# Reading a minibinder's interface with a Waddlia chondrophila DUF952 protein

The target is a DUF952 domain-containing protein from Waddlia chondrophila: MRNKMTPQYLYKILPVENWKKSRGMDSAKLTDADQDFIHFAREDQLDRIVGKYWDKVPEYVILKIDIAKLPGKLIFEANPGGENKYYHLYGGSIPLEAVIESKIIKK

The starting design is a 90-residue minibinder: MRRELPADYVASTVEEALTLMEAAVAALRARGPDPEADDIARQLSAFRRELSRLPRDARDFANVRIALFRVARQLKRRYGIAANILPPPN

Predicted starting complex, target first:
Amino acid sequence: MRNKMTPQYLYKILPVENWKKSRGMDSAKLTDADQDFIHFAREDQLDRIVGKYWDKVPEYVILKIDIAKLPGKLIFEANPGGENKYYHLYGGSIPLEAVIESKIIKK
Amino acid sequence: MRRELPADYVASTVEEALTLMEAAVAALRARGPDPEADDIARQLSAFRRELSRLPRDARDFANVRIALFRVARQLKRRYGIAANILPPPN
């Protein structure tokens, strides 16, 4: 039994305003940073990503995503020119039903 | 219909990316009257003004990067200017 384990959950960080606007939609309202494909984080990548990109942002949300509910193609790959690998979702969306937890971080 | 992706991002900070975008728009405007390029130039000028009001250690975080990506998308859609300018926040 030598299968690679895809995580059950992935994480998406958004400005709180995007998350608030999502409530009137079928899927999470993403930013233009995800215009080509959706960028996710594994749980073990969260601390580094928050420290690098979000630590000075006054308010943001961390969404826990059930990947079984995601349409599209999930690929584990590096960003262009990057060394670290992340899950990217091509041709898909984050349906609100896929969001199983949300945690608002206020600084 | 995947177009080329550069091997690396061309900028590592918002300031570097903004400078490159300003130069690209200036080159478009030098070719003749272009109201769409003028509009993007106004957006970049407004962005630079807001950037200058932030503390130096707050200029590269996700909210600022996301705002710049909004303008970068217009350059890509209207003029085909390449997208790998700046690393996105996850």

The site on the target includes a helix bearing Tyr53 and Trp54, followed by a loop with Lys56 and Val57. Another loop presents the acidic Asp32 and Asp36, strands contribute Pro15, His39 and their neighbours, and a further loop carries Pro80 and Gly81. The binder meets this surface mainly with its third helix and the loops on either side.

Every structure here is predicted, and every verdict on binding is computed from those structures rather than measured. Swaps are always made in the binder, on the best design so far, which I call the parent.

## The loop before helix 3 and the helix face

The first design is Ala58Tyr, at a loop position where alanine has no steady contact with the target. For this variant, the predicted affinity improves. The tyrosine rests against target Lys56, probably because its ring reaches the lysine's long aliphatic stem where a methyl group cannot. Tyr58 is carried forward.

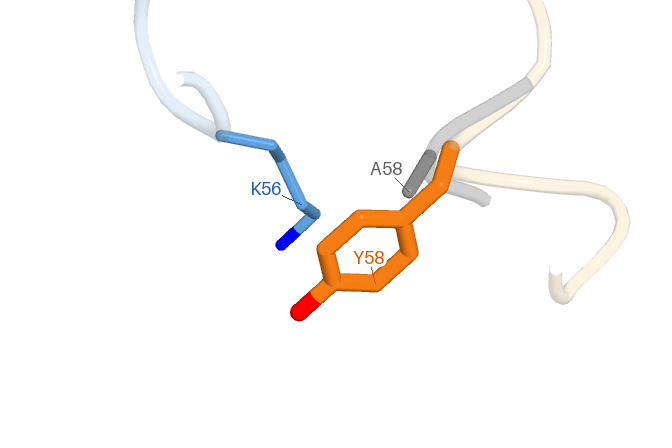
Ala58Tyr beside target Lys56, with the old side chain in gray, the new one in orange and the target in blue. Here and below, any dashes link polar atoms that lie close in one sampled model; the text goes by what most predictions agree on, which may be fewer bonds.

Ile66Thr changes a helix 3 residue that sits against target Pro15 and Thr31. Binding is predicted to be far weaker than the parent's, and the swap is dropped. The variant has no reliable placement on the target, so there are no new contacts to read. Threonine keeps the branched shape but is smaller and polar, which suggests that this spot needs nonpolar bulk.

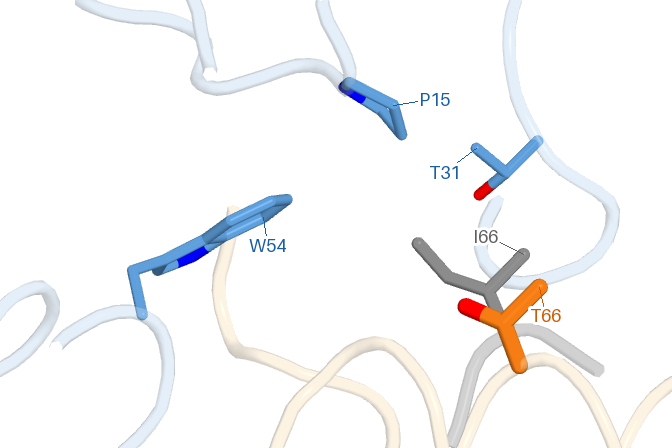
Ile66Thr with target Pro15, Thr31 and Trp54.

Next, Ser12Lys comes together with Phe61Ile. Binder Ser12 is a loop residue with no steady target contact, while Phe61, in the loop before helix 3, lies along the target from Lys52 to Lys56. The computed change in binding is an increase. The binder's new Lys12 also stays clear of the target, and Ile61 touches target Lys56 and Val57. A compact aliphatic side chain may suit that loop better than a ring, but neither swap is tested alone, so the credit stays with the pair. Both join the parent.

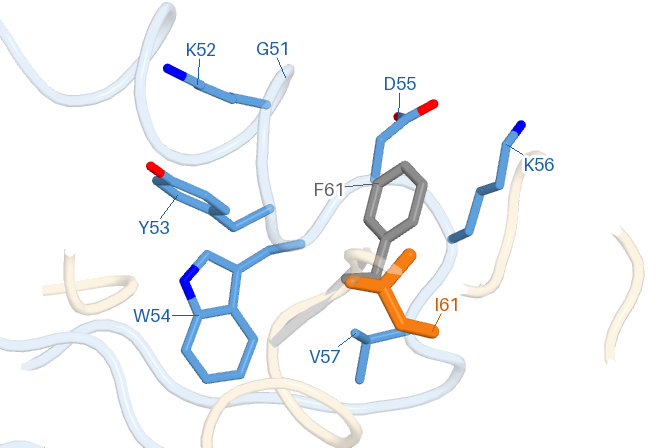
Phe61Ile along the target stretch from Gly51 to Val57.

Ile66Asn returns to the isoleucine that contacts target Pro15 and Thr31. This binder is expected to bind far less avidly than the parent, so Ile66 stays. No convincing complex emerges. Asparagine is close to isoleucine in length, but its amide is costly to bury without hydrogen-bond partners. As with threonine, the likely trouble is a polar group in a largely nonpolar contact.

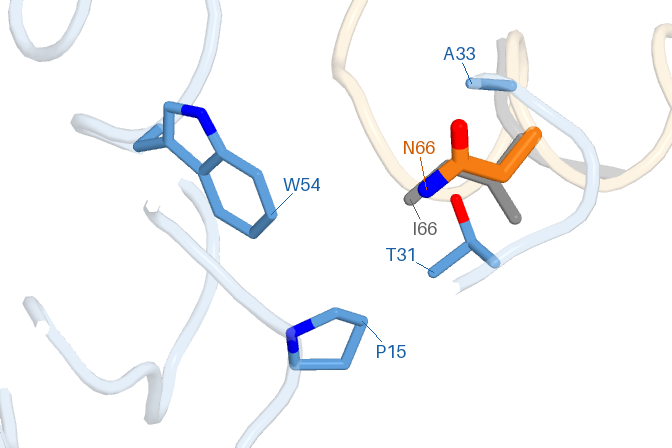
Ile66Asn laid onto the parent's pose, with target Pro15, Thr31, Ala33 and Trp54.

Ala62Glu alters a helix 3 alanine that nestles against target Tyr53 and Trp54 and shares a backbone-to-backbone hydrogen bond with that tyrosine. The mutant is predicted to bind much less avidly, and it is set aside. Its position on the target is uncertain. With the two backbones so close, there is probably little room for a longer side chain, let alone a charged one.

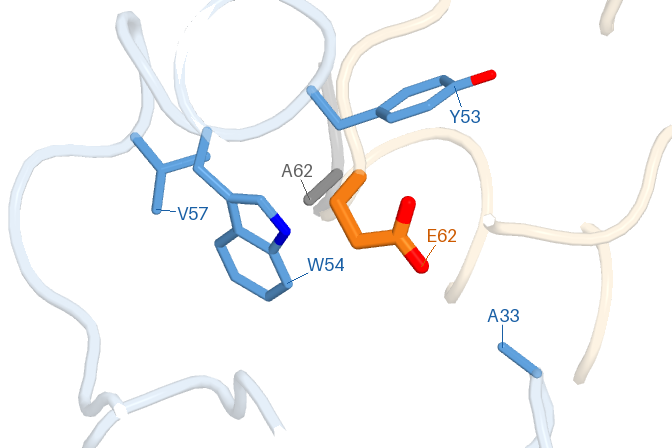
Ala62Glu among target Ala33, Tyr53, Trp54 and Val57.

## Helix 3 and the target's acidic loop

The binder is now altered by Ile66Val and Arg73Glu. Ile66 leans on target Pro15 and Thr31, while Arg73, further along the helix, forms a salt bridge with target Asp32 and touches Gln35. The modelled grip loosens sharply, and the parent stands. The pair yields no dependable pose. Glutamate would plausibly be repelled by the acidic loop, and valine may underfill the isoleucine's space, but the two effects cannot be separated.

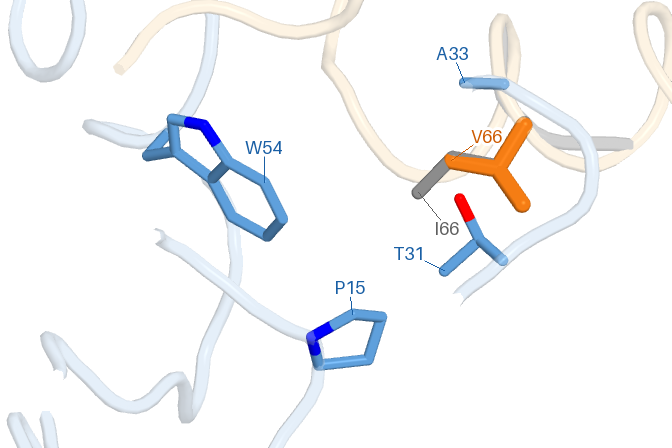
Ile66Val laid onto the parent's pose, near target Pro15, Thr31, Ala33 and Trp54.

Arg65Leu and Phe69Arg change residues one helical turn apart. Arg65 lies against target Tyr53, and Phe69 covers target Asp32 and Ala33. For this variant, the predicted affinity declines steeply, and neither swap is kept. Leu65 finds no steady partner, Arg69 only grazes target Asp36, and binder Lys76 loses its salt bridge to that aspartate. Extra positive charge near the acidic loop apparently does not make up for the lost packing, though either swap could be the main cause.

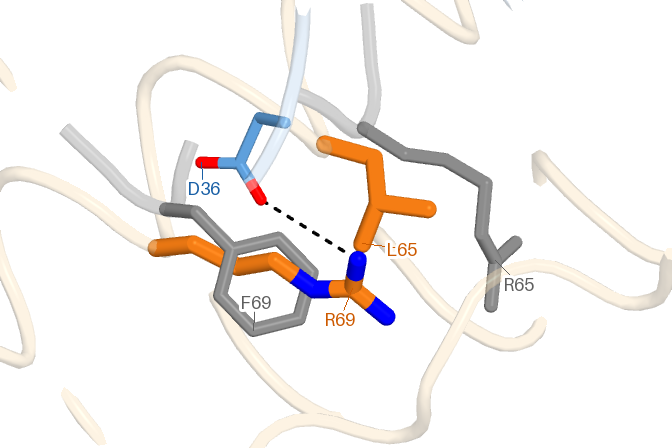
Phe69Arg and Arg65Leu with target Asp36, the old binder laid onto the new pose.

Arg65Glu is paired with Pro87Ala. Both old residues meet target Tyr53, the arginine packing against it and the proline, in the binder's C-terminal tail, just brushing it. Binding is computed to be far weaker than that of the parent, which is retained. No trustworthy arrangement of the complex is found. The charge reversal may spoil the contact with the aromatic ring, and losing a proline may make the tail floppier; this design cannot tell them apart.

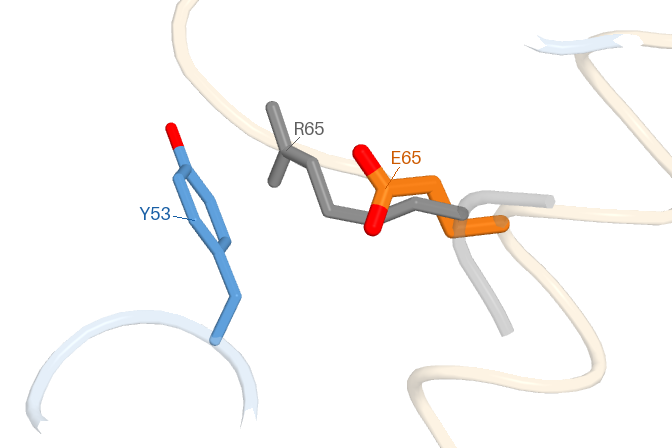
Arg65Glu laid onto the parent's pose, beside target Tyr53.

## The C-terminal tail and the supporting scaffold

Pro89Tyr changes a tail residue that touches target Tyr53 and Trp54 and makes a backbone hydrogen bond to the tryptophan. The predicted effect on binding is an increase, and this design becomes the parent.

The pose shifts, and Tyr89 settles among target Lys12, His39, Phe40, Ala41, Ile49 and Tyr86. It hydrogen-bonds to target Lys12 and the backbone of Ile13, while its own backbone bonds to target Asn79. Tyrosine seems to suit this pocket because it offers both a ring to bury and a hydroxyl for polar partners.

Elsewhere, binder Ile66 gains contact with target Trp54, and binder Leu86 with target Gly81. Binder Pro87 takes over from Pro88 against target His39, and binder Asn90 gives up its backbone hydrogen bonds to target Lys12 and Ile13.

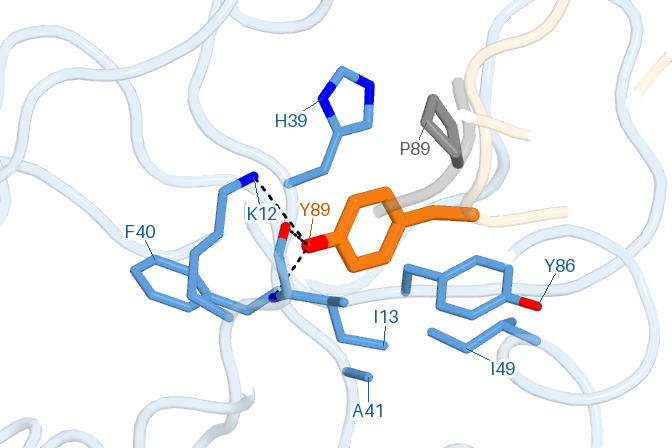
Pro89Tyr with target Lys12, Ile13, His39, Phe40, Ala41, Ile49 and Tyr86.

Ala17Gly lies in helix 1, where the alanine has no steady target contact. This binder is expected to bind far less avidly than the parent, so the alanine stays. Gly17 makes no steady contact either, yet binder Arg73 loses its salt bridge to target Asp32, and binder Asn90 its backbone hydrogen bond to target Lys52. Local contacts do not explain this. Glycine tends to destabilize helices, so an indirect effect through the fold is plausible.

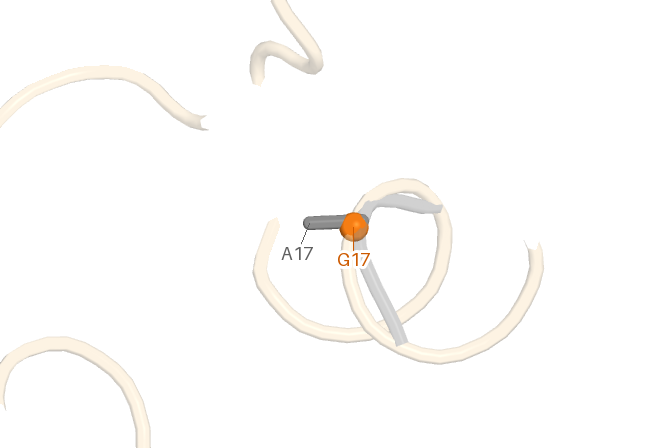
Ala17Gly, the old binder laid onto the new pose, with no target residue close enough to draw.

## Around the rim of the interface

Asn63Leu and Ala67Glu both sit in helix 3. Asn63 touches target Val57, and Ala67 has no steady partner. The modelled grip stays about as it was, and the parent is unchanged. Leu63 reaches target Pro15 as well as Val57, while Glu67 remains out of contact. Binder Arg70 gains packing against target Asp32, and binder Pro88 loses it against target Trp54, so small gains and losses may cancel.

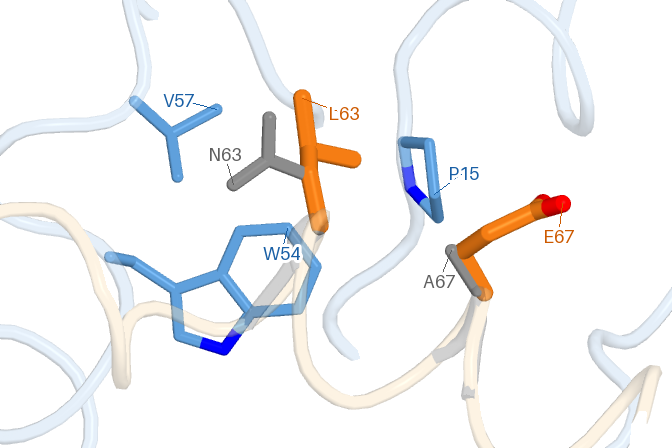
Asn63Leu and Ala67Glu with target Pro15, Trp54 and Val57.

Asn63Leu is then made alone, replacing the amide beside target Val57. The predicted affinity holds steady, and the swap is not adopted. Leucine again adds target Pro15 to its contacts, but a little more nonpolar contact here apparently buys nothing.

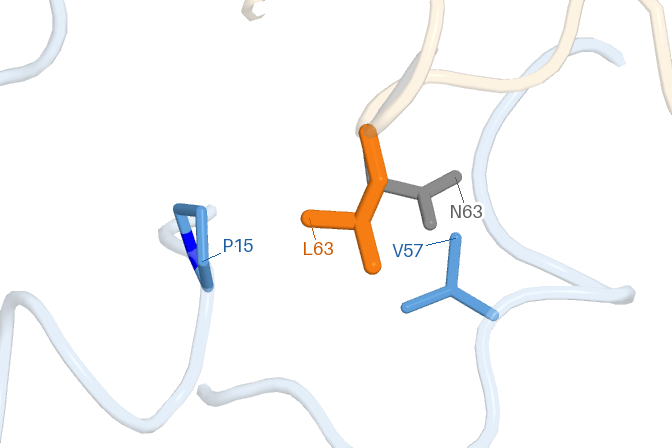
Asn63Leu beside target Pro15 and Val57.

Val10Tyr changes a residue in the binder's N-terminal loop that rests on target Pro80 and Gly81. Binding is predicted to be weaker than the parent's, so valine remains. Tyrosine keeps the contact with the proline but loses the glycine. The larger ring probably fits less snugly against this loop than a short, branched side chain does.

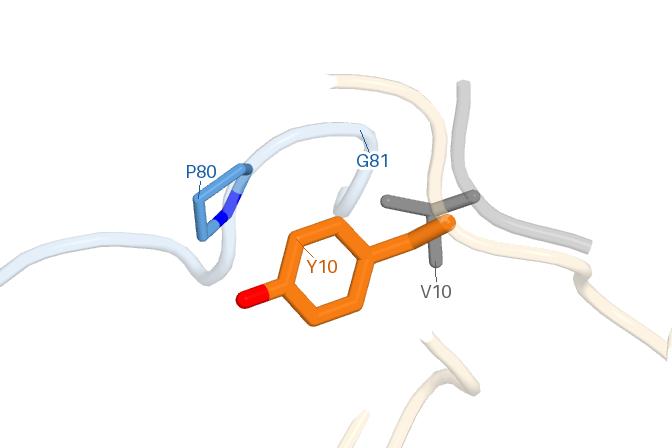
Val10Tyr with target Pro80 and Gly81.

Ala67Glu is also made alone, at the helix 3 position that lacks a steady target contact. The computed change in binding is essentially none, and the parent keeps its alanine. Glutamate does not engage the target either, which presumably explains why its charge is tolerated.

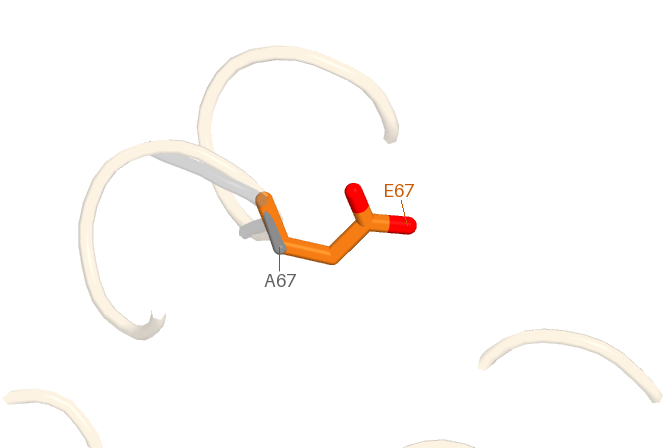
Ala67Glu, with no target residue near enough to be drawn.

Ala7Glu is combined with Asn63Leu. Ala7 is a loop residue without a steady partner, and Asn63 contacts target Val57. This binder is expected to bind about as avidly as the parent, and neither swap is carried forward. Glu7 stays off the target, Leu63 again meets target Pro15 and Val57, and binder Pro88 loses contact with target Trp54. The result fits the other Leu63 designs and suggests that position 7 tolerates an acid.

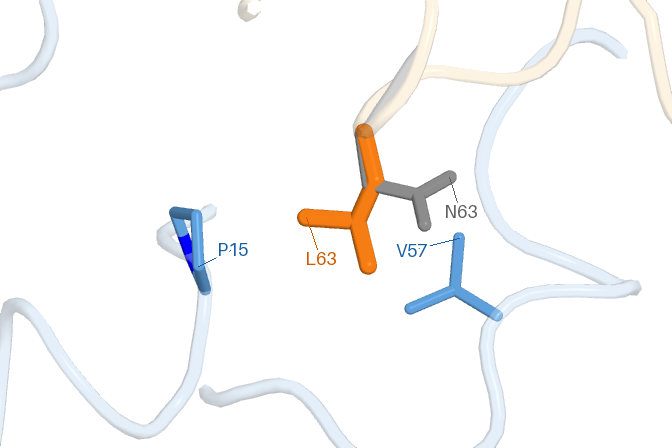
Asn63Leu with target Pro15 and Val57.

Val10Thr and Asn63Arg change the valine on target Pro80 and Gly81 and the asparagine on target Val57. The mutant is predicted to bind far less avidly and is discarded. It cannot be placed on the target with any certainty. Threonine adds a hydroxyl to a nonpolar contact, and arginine brings bulk and positive charge toward the loop bearing target Lys56. Either could be responsible, since neither is tested separately.

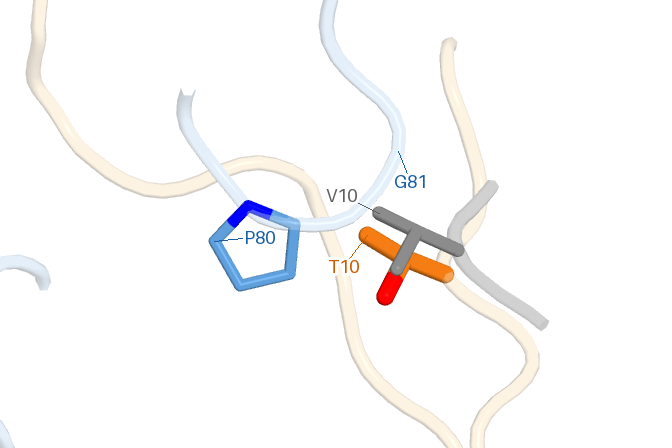
Val10Thr laid onto the parent's pose, with target Pro80 and Gly81.

Ile61Val trims one carbon from the loop residue that touches target Lys56 and Val57. The modelled grip loosens, and Ile61 stays. Val61 holds on to the target valine but no longer reaches the lysine. In the binder's tail, Pro88 loses target Trp54, and Tyr89 loses both its hydrogen bond and its packing with target Lys12. The shorter side chain may let the binder sit a little differently, with effects across the interface.

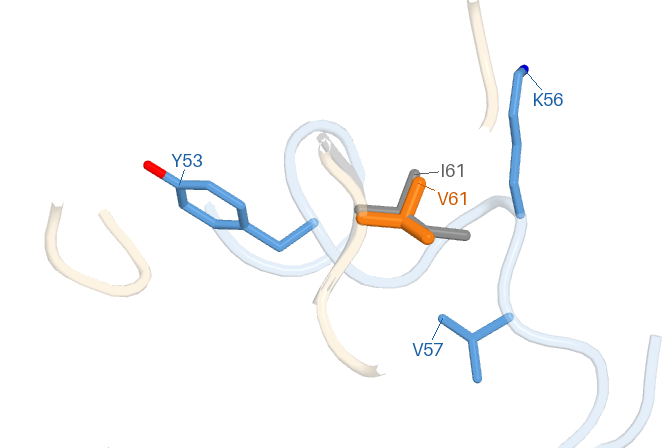
Ile61Val with target Tyr53, Lys56 and Val57.

## The interface as a whole

The best design carries Ser12Lys, Ala58Tyr, Phe61Ile and Pro89Tyr. It is predicted to bind far better than the starting design, and its interface is modelled with confidence.

Its sequence is: MRRELPADYVAKTVEEALTLMEAAVAALRARGPDPEADDIARQLSAFRRELSRLPRDYRDIANVRIALFRVARQLKRRYGIAANILPPYN

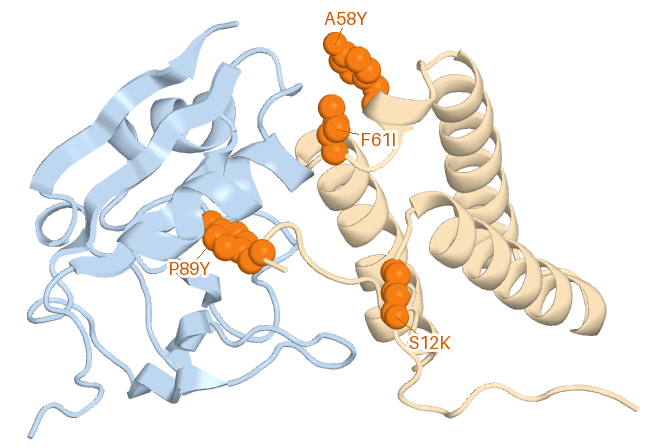
The whole final complex, with the target in pale blue, the binder in pale orange and the side chains that differ from the start as orange spheres.

The predictions favor a binder whose helix 3 fits closely against target Tyr53 and Trp54, with a small Ala62 and a bulky, nonpolar Ile66. Binder Arg65 and Phe69 extend that packing, while Arg70, Arg73 and Lys76 form salt bridges with target Asp32 and Asp36. These look worth keeping, although positions 65, 69 and 73 are changed only in pairs, and 70 and 76 are untested.

Around the helix, the predictions favor Tyr58 against target Lys56, isoleucine over valine at binder position 61, and a compact Val10 against target Pro80 and Gly81. In the tail they favor Tyr89, which both fills the pocket by target His39 and Phe40 and hydrogen-bonds within it. Binder positions 7 and 67 accept glutamate, and 63 accepts leucine, without predicted gain.

The swaps to avoid in the binder are polar residues at 66, glutamate at 62, tyrosine at 10 and glycine at 17 in the supporting helix. The paired swaps also argue for caution with charge reversals on the face of helix 3 that meets the target.